# Variants of a minibinder against a Flavobacteriaceae DUF4298 domain-containing protein

Target sequence: MNTIIERITKMENILDELTIVVEKSDKAMSELEDSLKDLKTLKTYYESQYMKDVMADKRLEVPQDLKRGVLSEDAVHMLLTDLFELSNKMEKLSKKIR

Starting binder sequence: SLPDAMMSVIRKIIERAGQEMSAEEFWSLLQEIVAQAKKEAEEERTPEEKEEIRLMLKHLYYVGIFRGHEDVFRKFVKELPENVRPLAETFLN

Modelled complex:
Amino acid sequence: MNTIIERITKMENILDELTIVVEKSDKAMSELEDSLKDLKTLKTYYESQYMKDVMADKRLEVPQDLKRGVLSEDAVHMLLTDLFELSNKMEKLSKKIR
Amino acid sequence: SLPDAMMSVIRKIIERAGQEMSAEEFWSLLQEIVAQAKKEAEEERTPEEKEEIRLMLKHLYYVGIFRGHEDVFRKFVKELPENVRPLAETFLN
């Protein structure tokens, strides 16, 4: 009786924990998918207007108290690199689950 | 001015590199920068002009990486004349 109860309780706890992890993962993937339009917008900006805005900032044509980390030398590149690495992780993880 | 000409050439190439391109096409475009830098070999540049060129070259390098052409860019830097090459070398390590 206690062995049956202990086994069922352990499996129920594992199910509960896995359910939470899967729900969090699904939500994060959905948010990333919903963000792909914004990603395209940022990539287009980086490949067109970004450098003009950087030069305008250096000429003090941008308010100096504006939060403008997007104009930094590395911020957009680091994000795109992190996303590429995340994409590879997602592909590898998908293969492990199947 | 001549610094504007260099920056215009680099900007044009950055915009083109926003689309898929071959290694050979990228190399050909980068040679336009080498040619322009040679035209400007005797040009005196202010620290501000040097910093602008450095930032544009770094930006082009990052775009080149995402197109899979990092090795092409590194080869191009070796062909840059002394008036420009050190600016690119600051970010290549």

All structures, and all judgments of whether a mutation strengthened, weakened or preserved binding, were computed rather than measured.

## Salt bridges and aromatic residues of binder helix 3

The first variant combined Arg54Lys and Arg67His, replacing binder arginines that formed salt bridges with target Glu73 and Glu47, respectively. Once these were introduced, the binder was predicted to be far weaker than the starting design. No reliable binding mode emerged, though lysine's shorter reach and histidine's usual neutrality may have compromised the bridges.

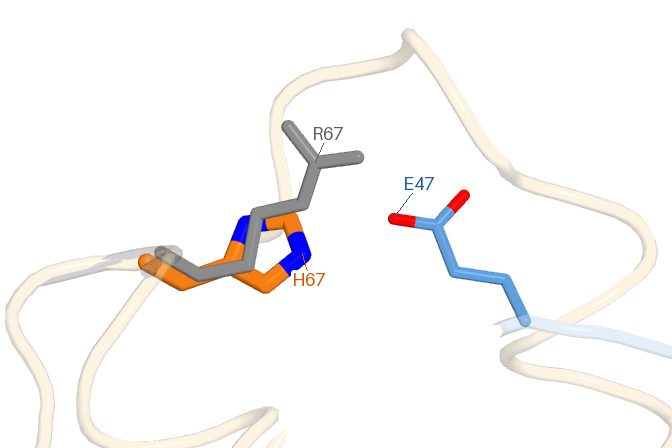
Arg67His laid onto the earlier pose, with the old side chain gray, the new one orange and target Glu47 blue. The close-ups each come from a single predicted structure, whose polar contacts are dashed; the text follows the consensus of the predictions, so the two can differ.

Arg11Lys, Tyr62Phe and Phe66Ala came next. Binder Arg11 grazed target Lys52, Tyr62 hydrogen-bonded to target Asp74 and lay against His77, and Phe66 covered target His77 and Leu80. With these applied, predicted binding fell sharply, and the complex could not be modelled with confidence. Removing either the hydroxyl or the ring could have been responsible.

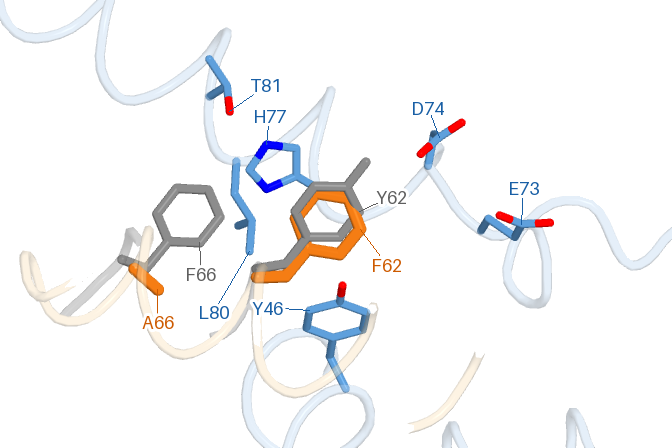
Tyr62Phe and Phe66Ala laid onto the earlier pose, near target Asp74, His77 and Leu80.

Tyr62Phe was then combined with Gly18Ser, in a binder loop that brushed target Glu47, and Lys50Glu, at a site without steady contact. The prediction classed this variant as strongly affinity-reducing. Its placement was uncertain, but the hydroxyl that had bonded to target Asp74 was again missing, a plausible cause.

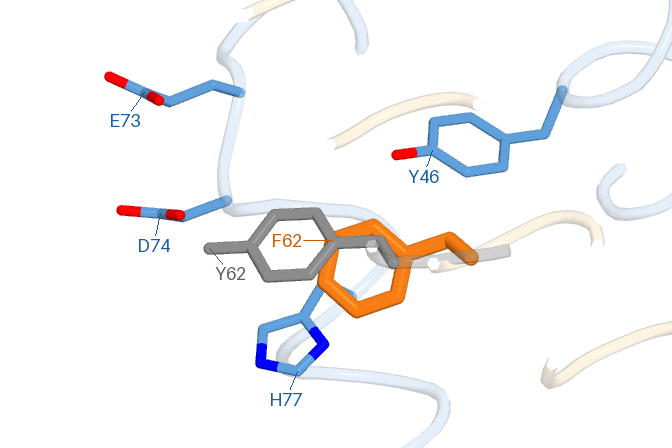
Tyr62Phe beside target Tyr46, Glu73, Asp74 and His77.

Arg11Asp reversed the charge near target Lys52, Ile13Met changed a helix 1 residue with no steady partner, and Phe66His altered the ring on target His77 and Leu80. Together they yielded a tighter predicted binder, which replaced the start as the working design. Binder Asp11 formed a salt bridge with target Lys52, while His66 kept the ring's packing and hydrogen-bonded to target His77. Helix 1 also gained contact with target Met51 and Ser48. Both new polar pairings probably helped, although neither was tested alone.

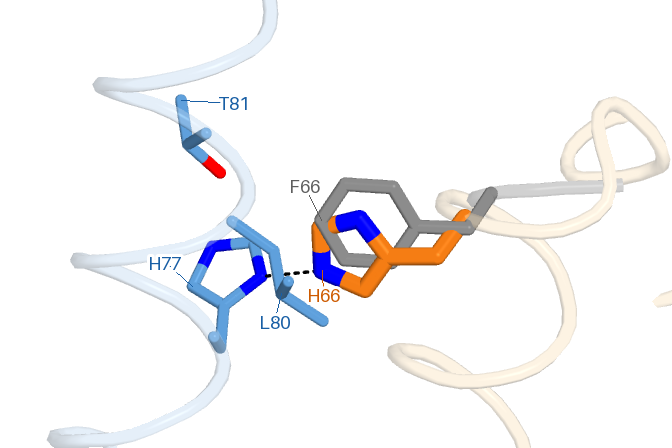
Phe66His beside target His77, Leu80 and Thr81.

## The central contacts and their flanks

Ile10Lys, His59Leu and His66Met followed. Binder Ile10 rested on target Met51, His59 bonded to the target Tyr46 backbone amid Tyr46, Tyr50 and Met51, and His66 engaged target His77 and Leu80. Computed binding dropped steeply, with no dependable pose. A charge beside methionine and the removal of polar rings were both possible liabilities.

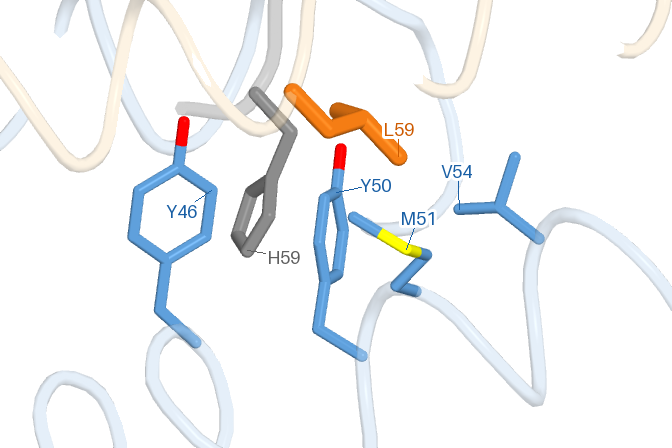
His59Leu among target Tyr46, Tyr50, Met51 and Val54.

Glu51Gln and Arg54His changed the like charge and the salt-bridge partner of target Glu73, while Val63Arg replaced a side chain lying on target Glu47. This variant was predicted to be affinity-enhancing and became the working design. Binder Gln51 lay against target Lys58, His54 hydrogen-bonded to target Glu73, and Arg63 bonded to the backbone of target Glu47, which binder Ala17 and Gly18 now also engaged. Less repulsion and a fuller grip on Glu47 may have outweighed the lost bridge.

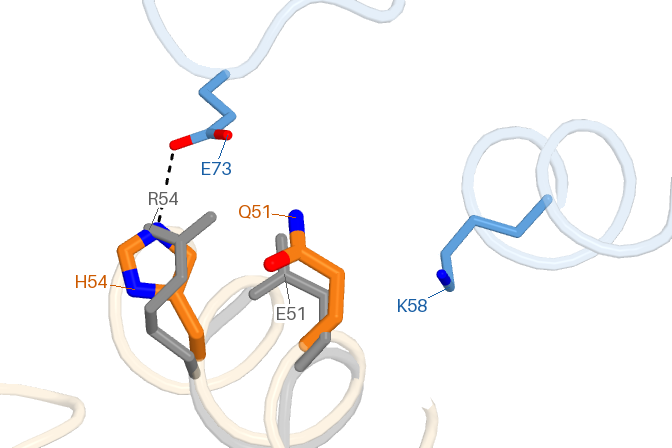
Glu51Gln and Arg54His beside target Lys58 and Glu73.

Glu52Lys altered a contact with target Met55, and Arg63Tyr and Arg67Ala replaced the arginines on target Glu47. With these in place, the modelled binder became much weaker. Binder Lys52 and Tyr63 preserved the packing, but the arginines' hydrogen bond and salt bridge vanished, as did some packing on target His77. The lost bridge was a plausible contributor.

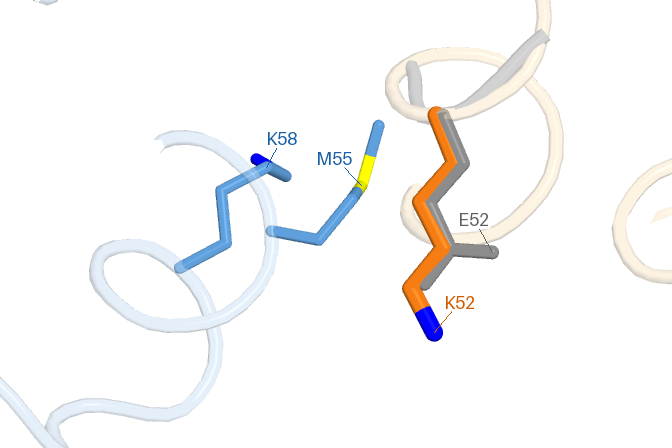
Glu52Lys beside target Met55 and Lys58.

Ile14Lys and Ala17Ser changed residues touching target Ser48 and Glu47, and Tyr62His changed the ring against target Tyr46, Asp74 and His77. Predicted binding went down. Binder Ser17 gained a hydrogen bond to target Glu47, but this probably could not offset Lys14 approaching the like charge of target Lys52 and the shorter His62 losing target Asp74.

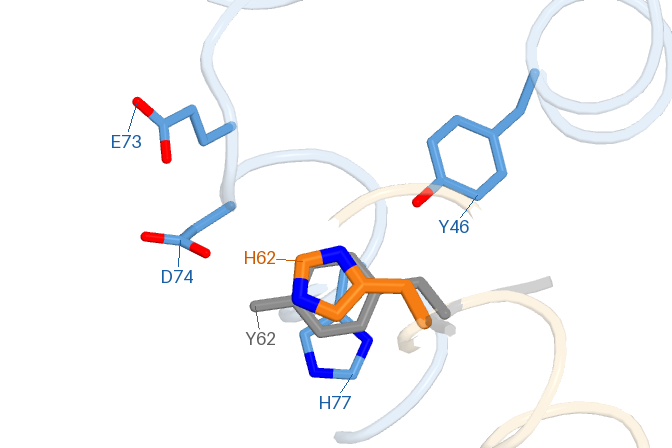
Tyr62His beside target Tyr46, Glu73, Asp74 and His77.

Tyr62His recurred with Met56Val, at a contact with target Met51 and Met55, and His59Leu, at the hydrogen bond to target Tyr46. The computed classification was strongly affinity-reducing. Binder Val56 reached only target Met55, Leu59 left target Tyr46, and His62 bonded to the target Glu73 backbone instead of Asp74. Polar contacts from binder positions 54, 63 and 67 also disappeared, suggesting that helix 3 had shifted.

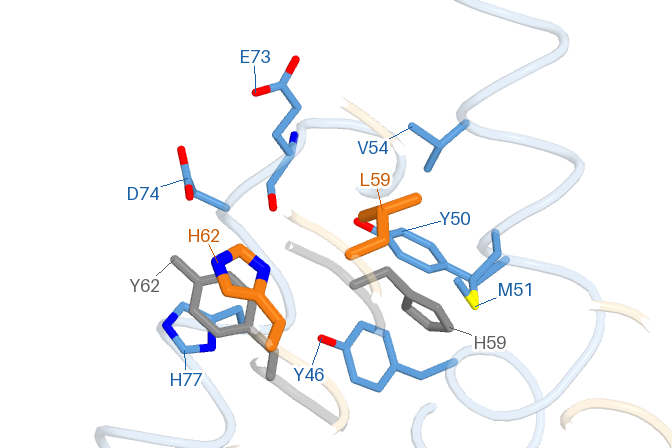
Tyr62His and His59Leu near target Tyr46, Tyr50, Met51, Glu73 and His77.

Ile14Gly removed the side chain on target Ser48, while Gln51Glu and His54Arg restored the starting residues at contacts with target Lys58 and Glu73. The binder became tighter in the prediction, and all three mutations were carried forward. Binder Gly14 made a backbone-to-backbone hydrogen bond with target Glu47, perhaps because glycine allowed a closer approach. Binder Arg54 regained its bridge to target Glu73, although Glu51 again put a like charge nearby.

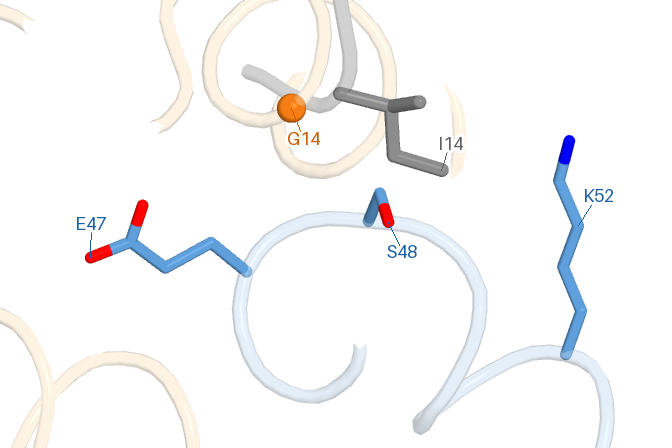
Ile14Gly beside target Glu47, Ser48 and Lys52.

## The surface from target Met55 to His77

Met7Leu, Leu55Val and His66Phe were applied together. Binder Met7 had touched target Met51 and Lys52, Leu55 target Met55, Lys58 and Glu73, and His66 target His77 and Leu80. Modelled binding declined greatly. All three replacements still made contact, but Val55 no longer reached target Glu73, and hydrogen bonds to target Tyr46, Asp74 and His77 were lost. New packing and peripheral salt bridges apparently did not compensate.

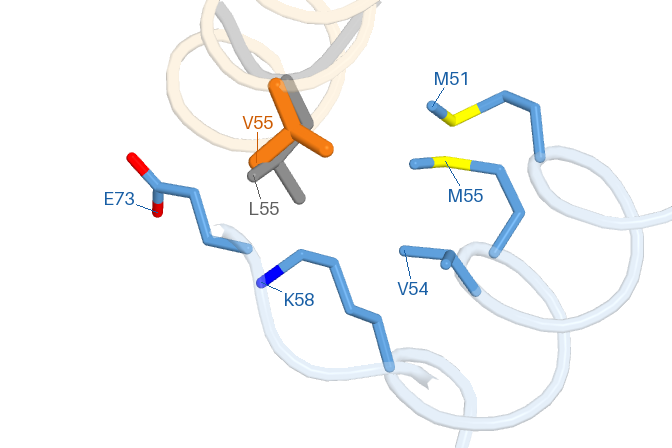
Leu55Val among target Met51, Met55, Lys58 and Glu73.

Gly18Val and His66Tyr changed a loop residue whose backbone bonded to target Glu47 and the ring bonded to target His77. The pair was predicted to reduce affinity. Binder Val18 made no lasting contact, and Tyr66 left target His77 to bond with Glu47. Either replacement may have been too bulky for the original arrangement.

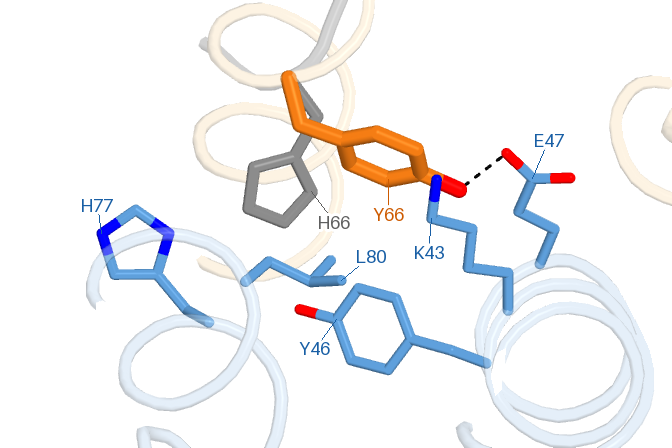
His66Tyr among target Tyr46, Glu47, His77 and Leu80.

Gly14Asn, Glu51Lys and Lys58Asn altered, respectively, the backbone partner of target Glu47, the acid near target Glu73, and the lysine bridging target Glu73 and Asp74. Once they were introduced, a far weaker binder was expected. No trustworthy pose was available to explain this, although the neutral Asn58 could not have kept the binder's salt bridges there.

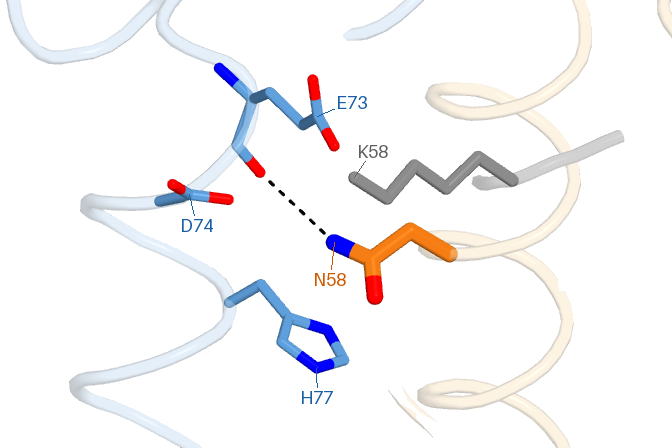
Lys58Asn beside target Glu73, Asp74 and His77.

Gly14Phe and Gly18Lys replaced the glycines bonded to target Glu47, and His59Leu replaced the partner of target Tyr46. The model classed the variant as affinity-reducing. Binder Phe14 spread over target Thr44, Glu47 and Ser48, Lys18 found no stable partner, and Leu59 retained the histidine's packing. All three positions lost their hydrogen bonds, for which nonpolar contact seemed a poor substitute.

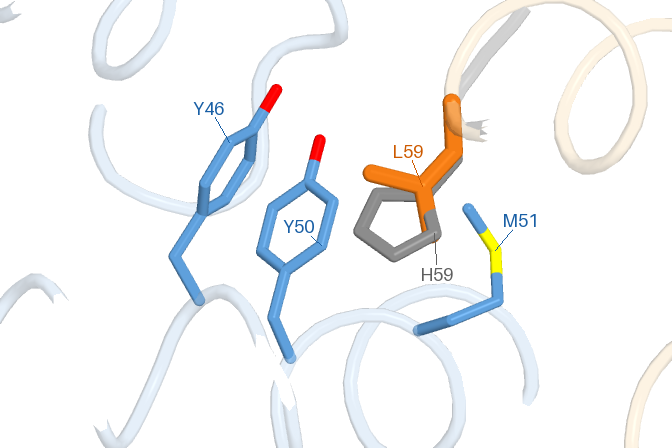
His59Leu among target Tyr46, Tyr50 and Met51.

Glu52Trp and Met56Trp changed residues lying on target Met55 and Met51, and His59Thr changed the ring bonded to target Tyr46. Predicted binding went down markedly, and the binder could not be placed reliably. The tryptophans may have crowded the methionines, while threonine was probably too short to stand in for histidine.

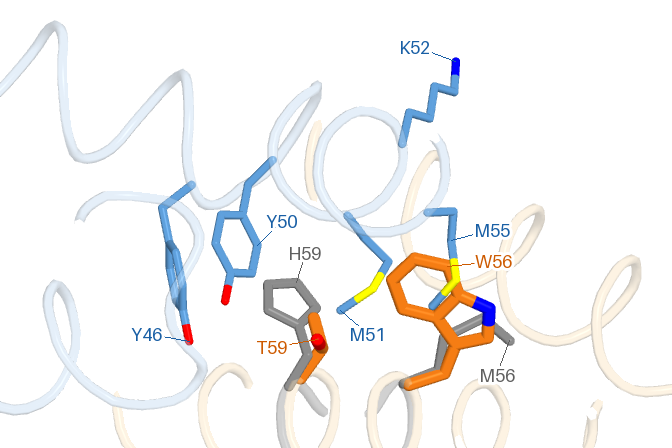
His59Thr and Met56Trp laid onto the earlier pose, near target Tyr46, Tyr50, Met51 and Met55.

## The target acids Glu73, Asp74 and Glu47

Arg54Phe and Tyr62Phe replaced the salt-bridge partner of target Glu73 and a hydrogen-bond donor to target Asp74. With both introduced, the binder was computed to be weaker. Binder Phe54 only skimmed target Glu73, and Phe62 kept just its packing on target His77. Both acids thus appeared to prefer polar partners.

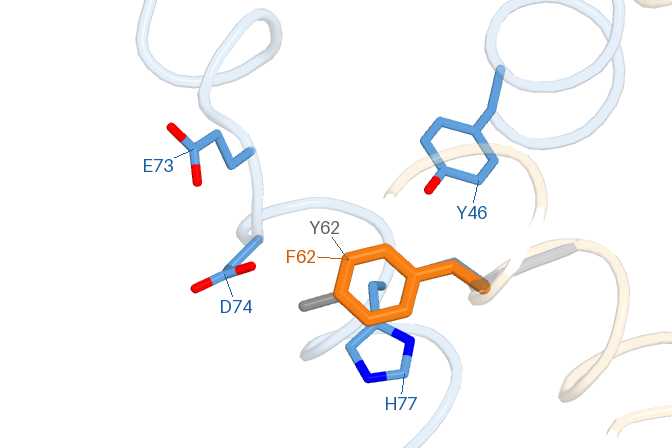
Tyr62Phe near target Tyr46, Glu73, Asp74 and His77.

Arg54Asn and Lys58Tyr exchanged the basic residues paired with target Glu73 and Asp74. When they were applied, expected binding fell substantially. Binder Asn54 scarcely reached target Glu73, and Tyr58 merely rested against it. Leaving this acidic loop without countercharges was the likely cost.

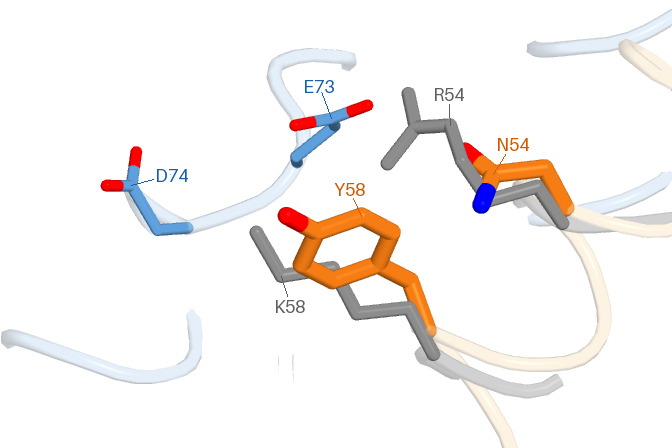
Lys58Tyr and Arg54Asn beside target Glu73 and Asp74.

Glu51Phe, Arg54Lys and Leu55Arg changed the like charge, salt bridge and packing contact around target Glu73. The predicted classification was affinity-reducing. Binder Phe51 leaned on target Lys58, and Arg55 hydrogen-bonded to target Tyr50 and the backbones of Leu71 and Ser72. However, binder Lys54 held no steady contact and His59 lost its bond to target Tyr46, losses that may have dominated.

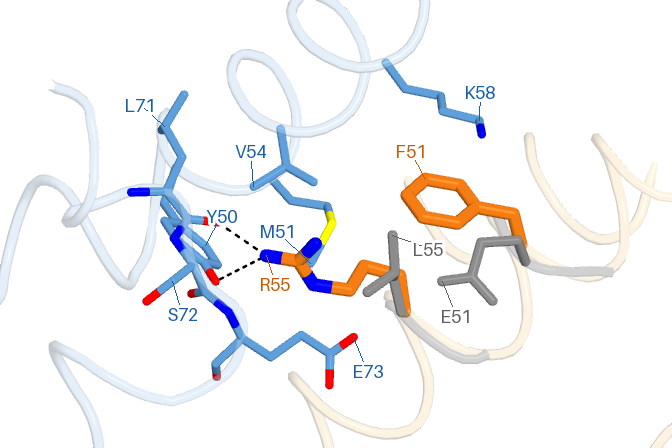
Leu55Arg and Glu51Phe near target Tyr50, Lys58, Leu71, Ser72 and Glu73.

Met13Ile reverted a residue that grazed target Glu47, and Arg63Tyr replaced one that lay on target Tyr46 and Glu47 and bonded to the latter's backbone. The resulting binder was predicted to be tighter and became the working design. Binder Ile13 remained marginal, and Tyr63 lay against target Glu47 without the hydrogen bond. The contacts did not explain the gain, but it suggested that Arg63Tyr alone had not caused the earlier drop with Glu52Lys and Arg67Ala.

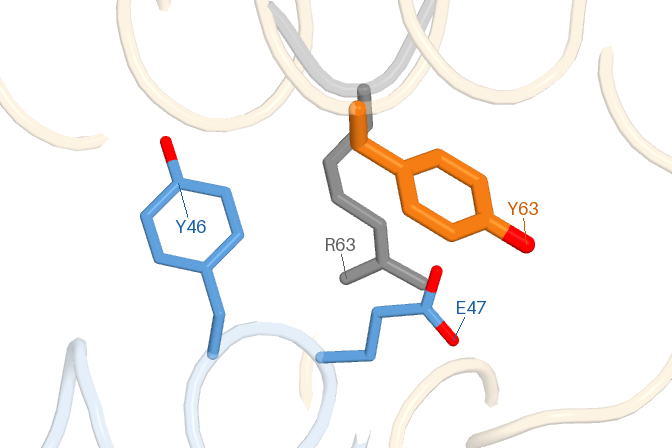
Arg63Tyr beside target Tyr46 and Glu47.

## The interface as a whole

This last working design was the best overall and was predicted to bind far better than the start, from which it differed by Arg11Asp, Ile14Gly, Val63Tyr and Phe66His.

Final binder sequence: SLPDAMMSVIDKIGERAGQEMSAEEFWSLLQEIVAQAKKEAEEERTPEEKEEIRLMLKHLYYYGIHRGHEDVFRKFVKELPENVRPLAETFLN

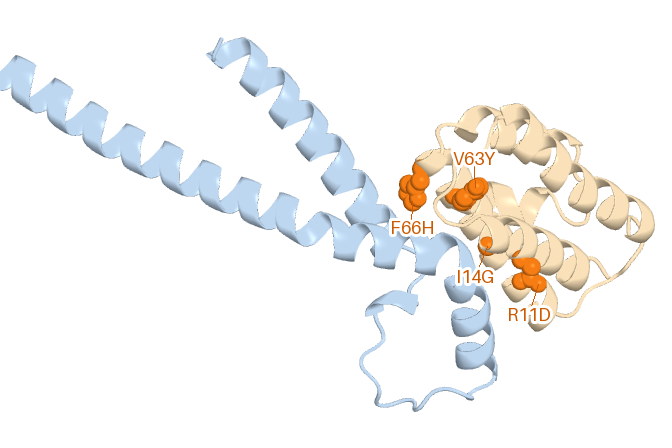
The final complex, with the target pale blue, the binder pale orange and side chains that differ from the start as orange spheres.

The predictions favored a binder whose helix 3 carried most of the interface through rings that both packed and hydrogen-bonded: His59 for target Tyr46, Tyr62 for target Asp74 and His77, and His66 for target His77 and Leu80. Basic side chains complemented the acids, with binder Arg54 and Lys58 at the target's Glu73–Asp74 loop and Arg67 at target Glu47, although histidine at 54 was tolerated in one combination. Medium-sized nonpolar residues at binder positions 10, 55 and 56 suited the surface around target Met51, Met55 and Lys58.

Around target Glu47, the favored design had glycines at binder positions 14 and 18 for backbone hydrogen bonding and a tyrosine at 63, with an acid at 11 facing target Lys52. The predictions disfavored variants that stripped hydrogen-bonding groups from binder positions 59, 62 or 66, removed the positive charge at 58 or 67, placed lysine at 10 or 14, enlarged Gly18, or set tryptophans against the target methionines. Because every variant combined mutations, these preferences remained inferences about individual positions.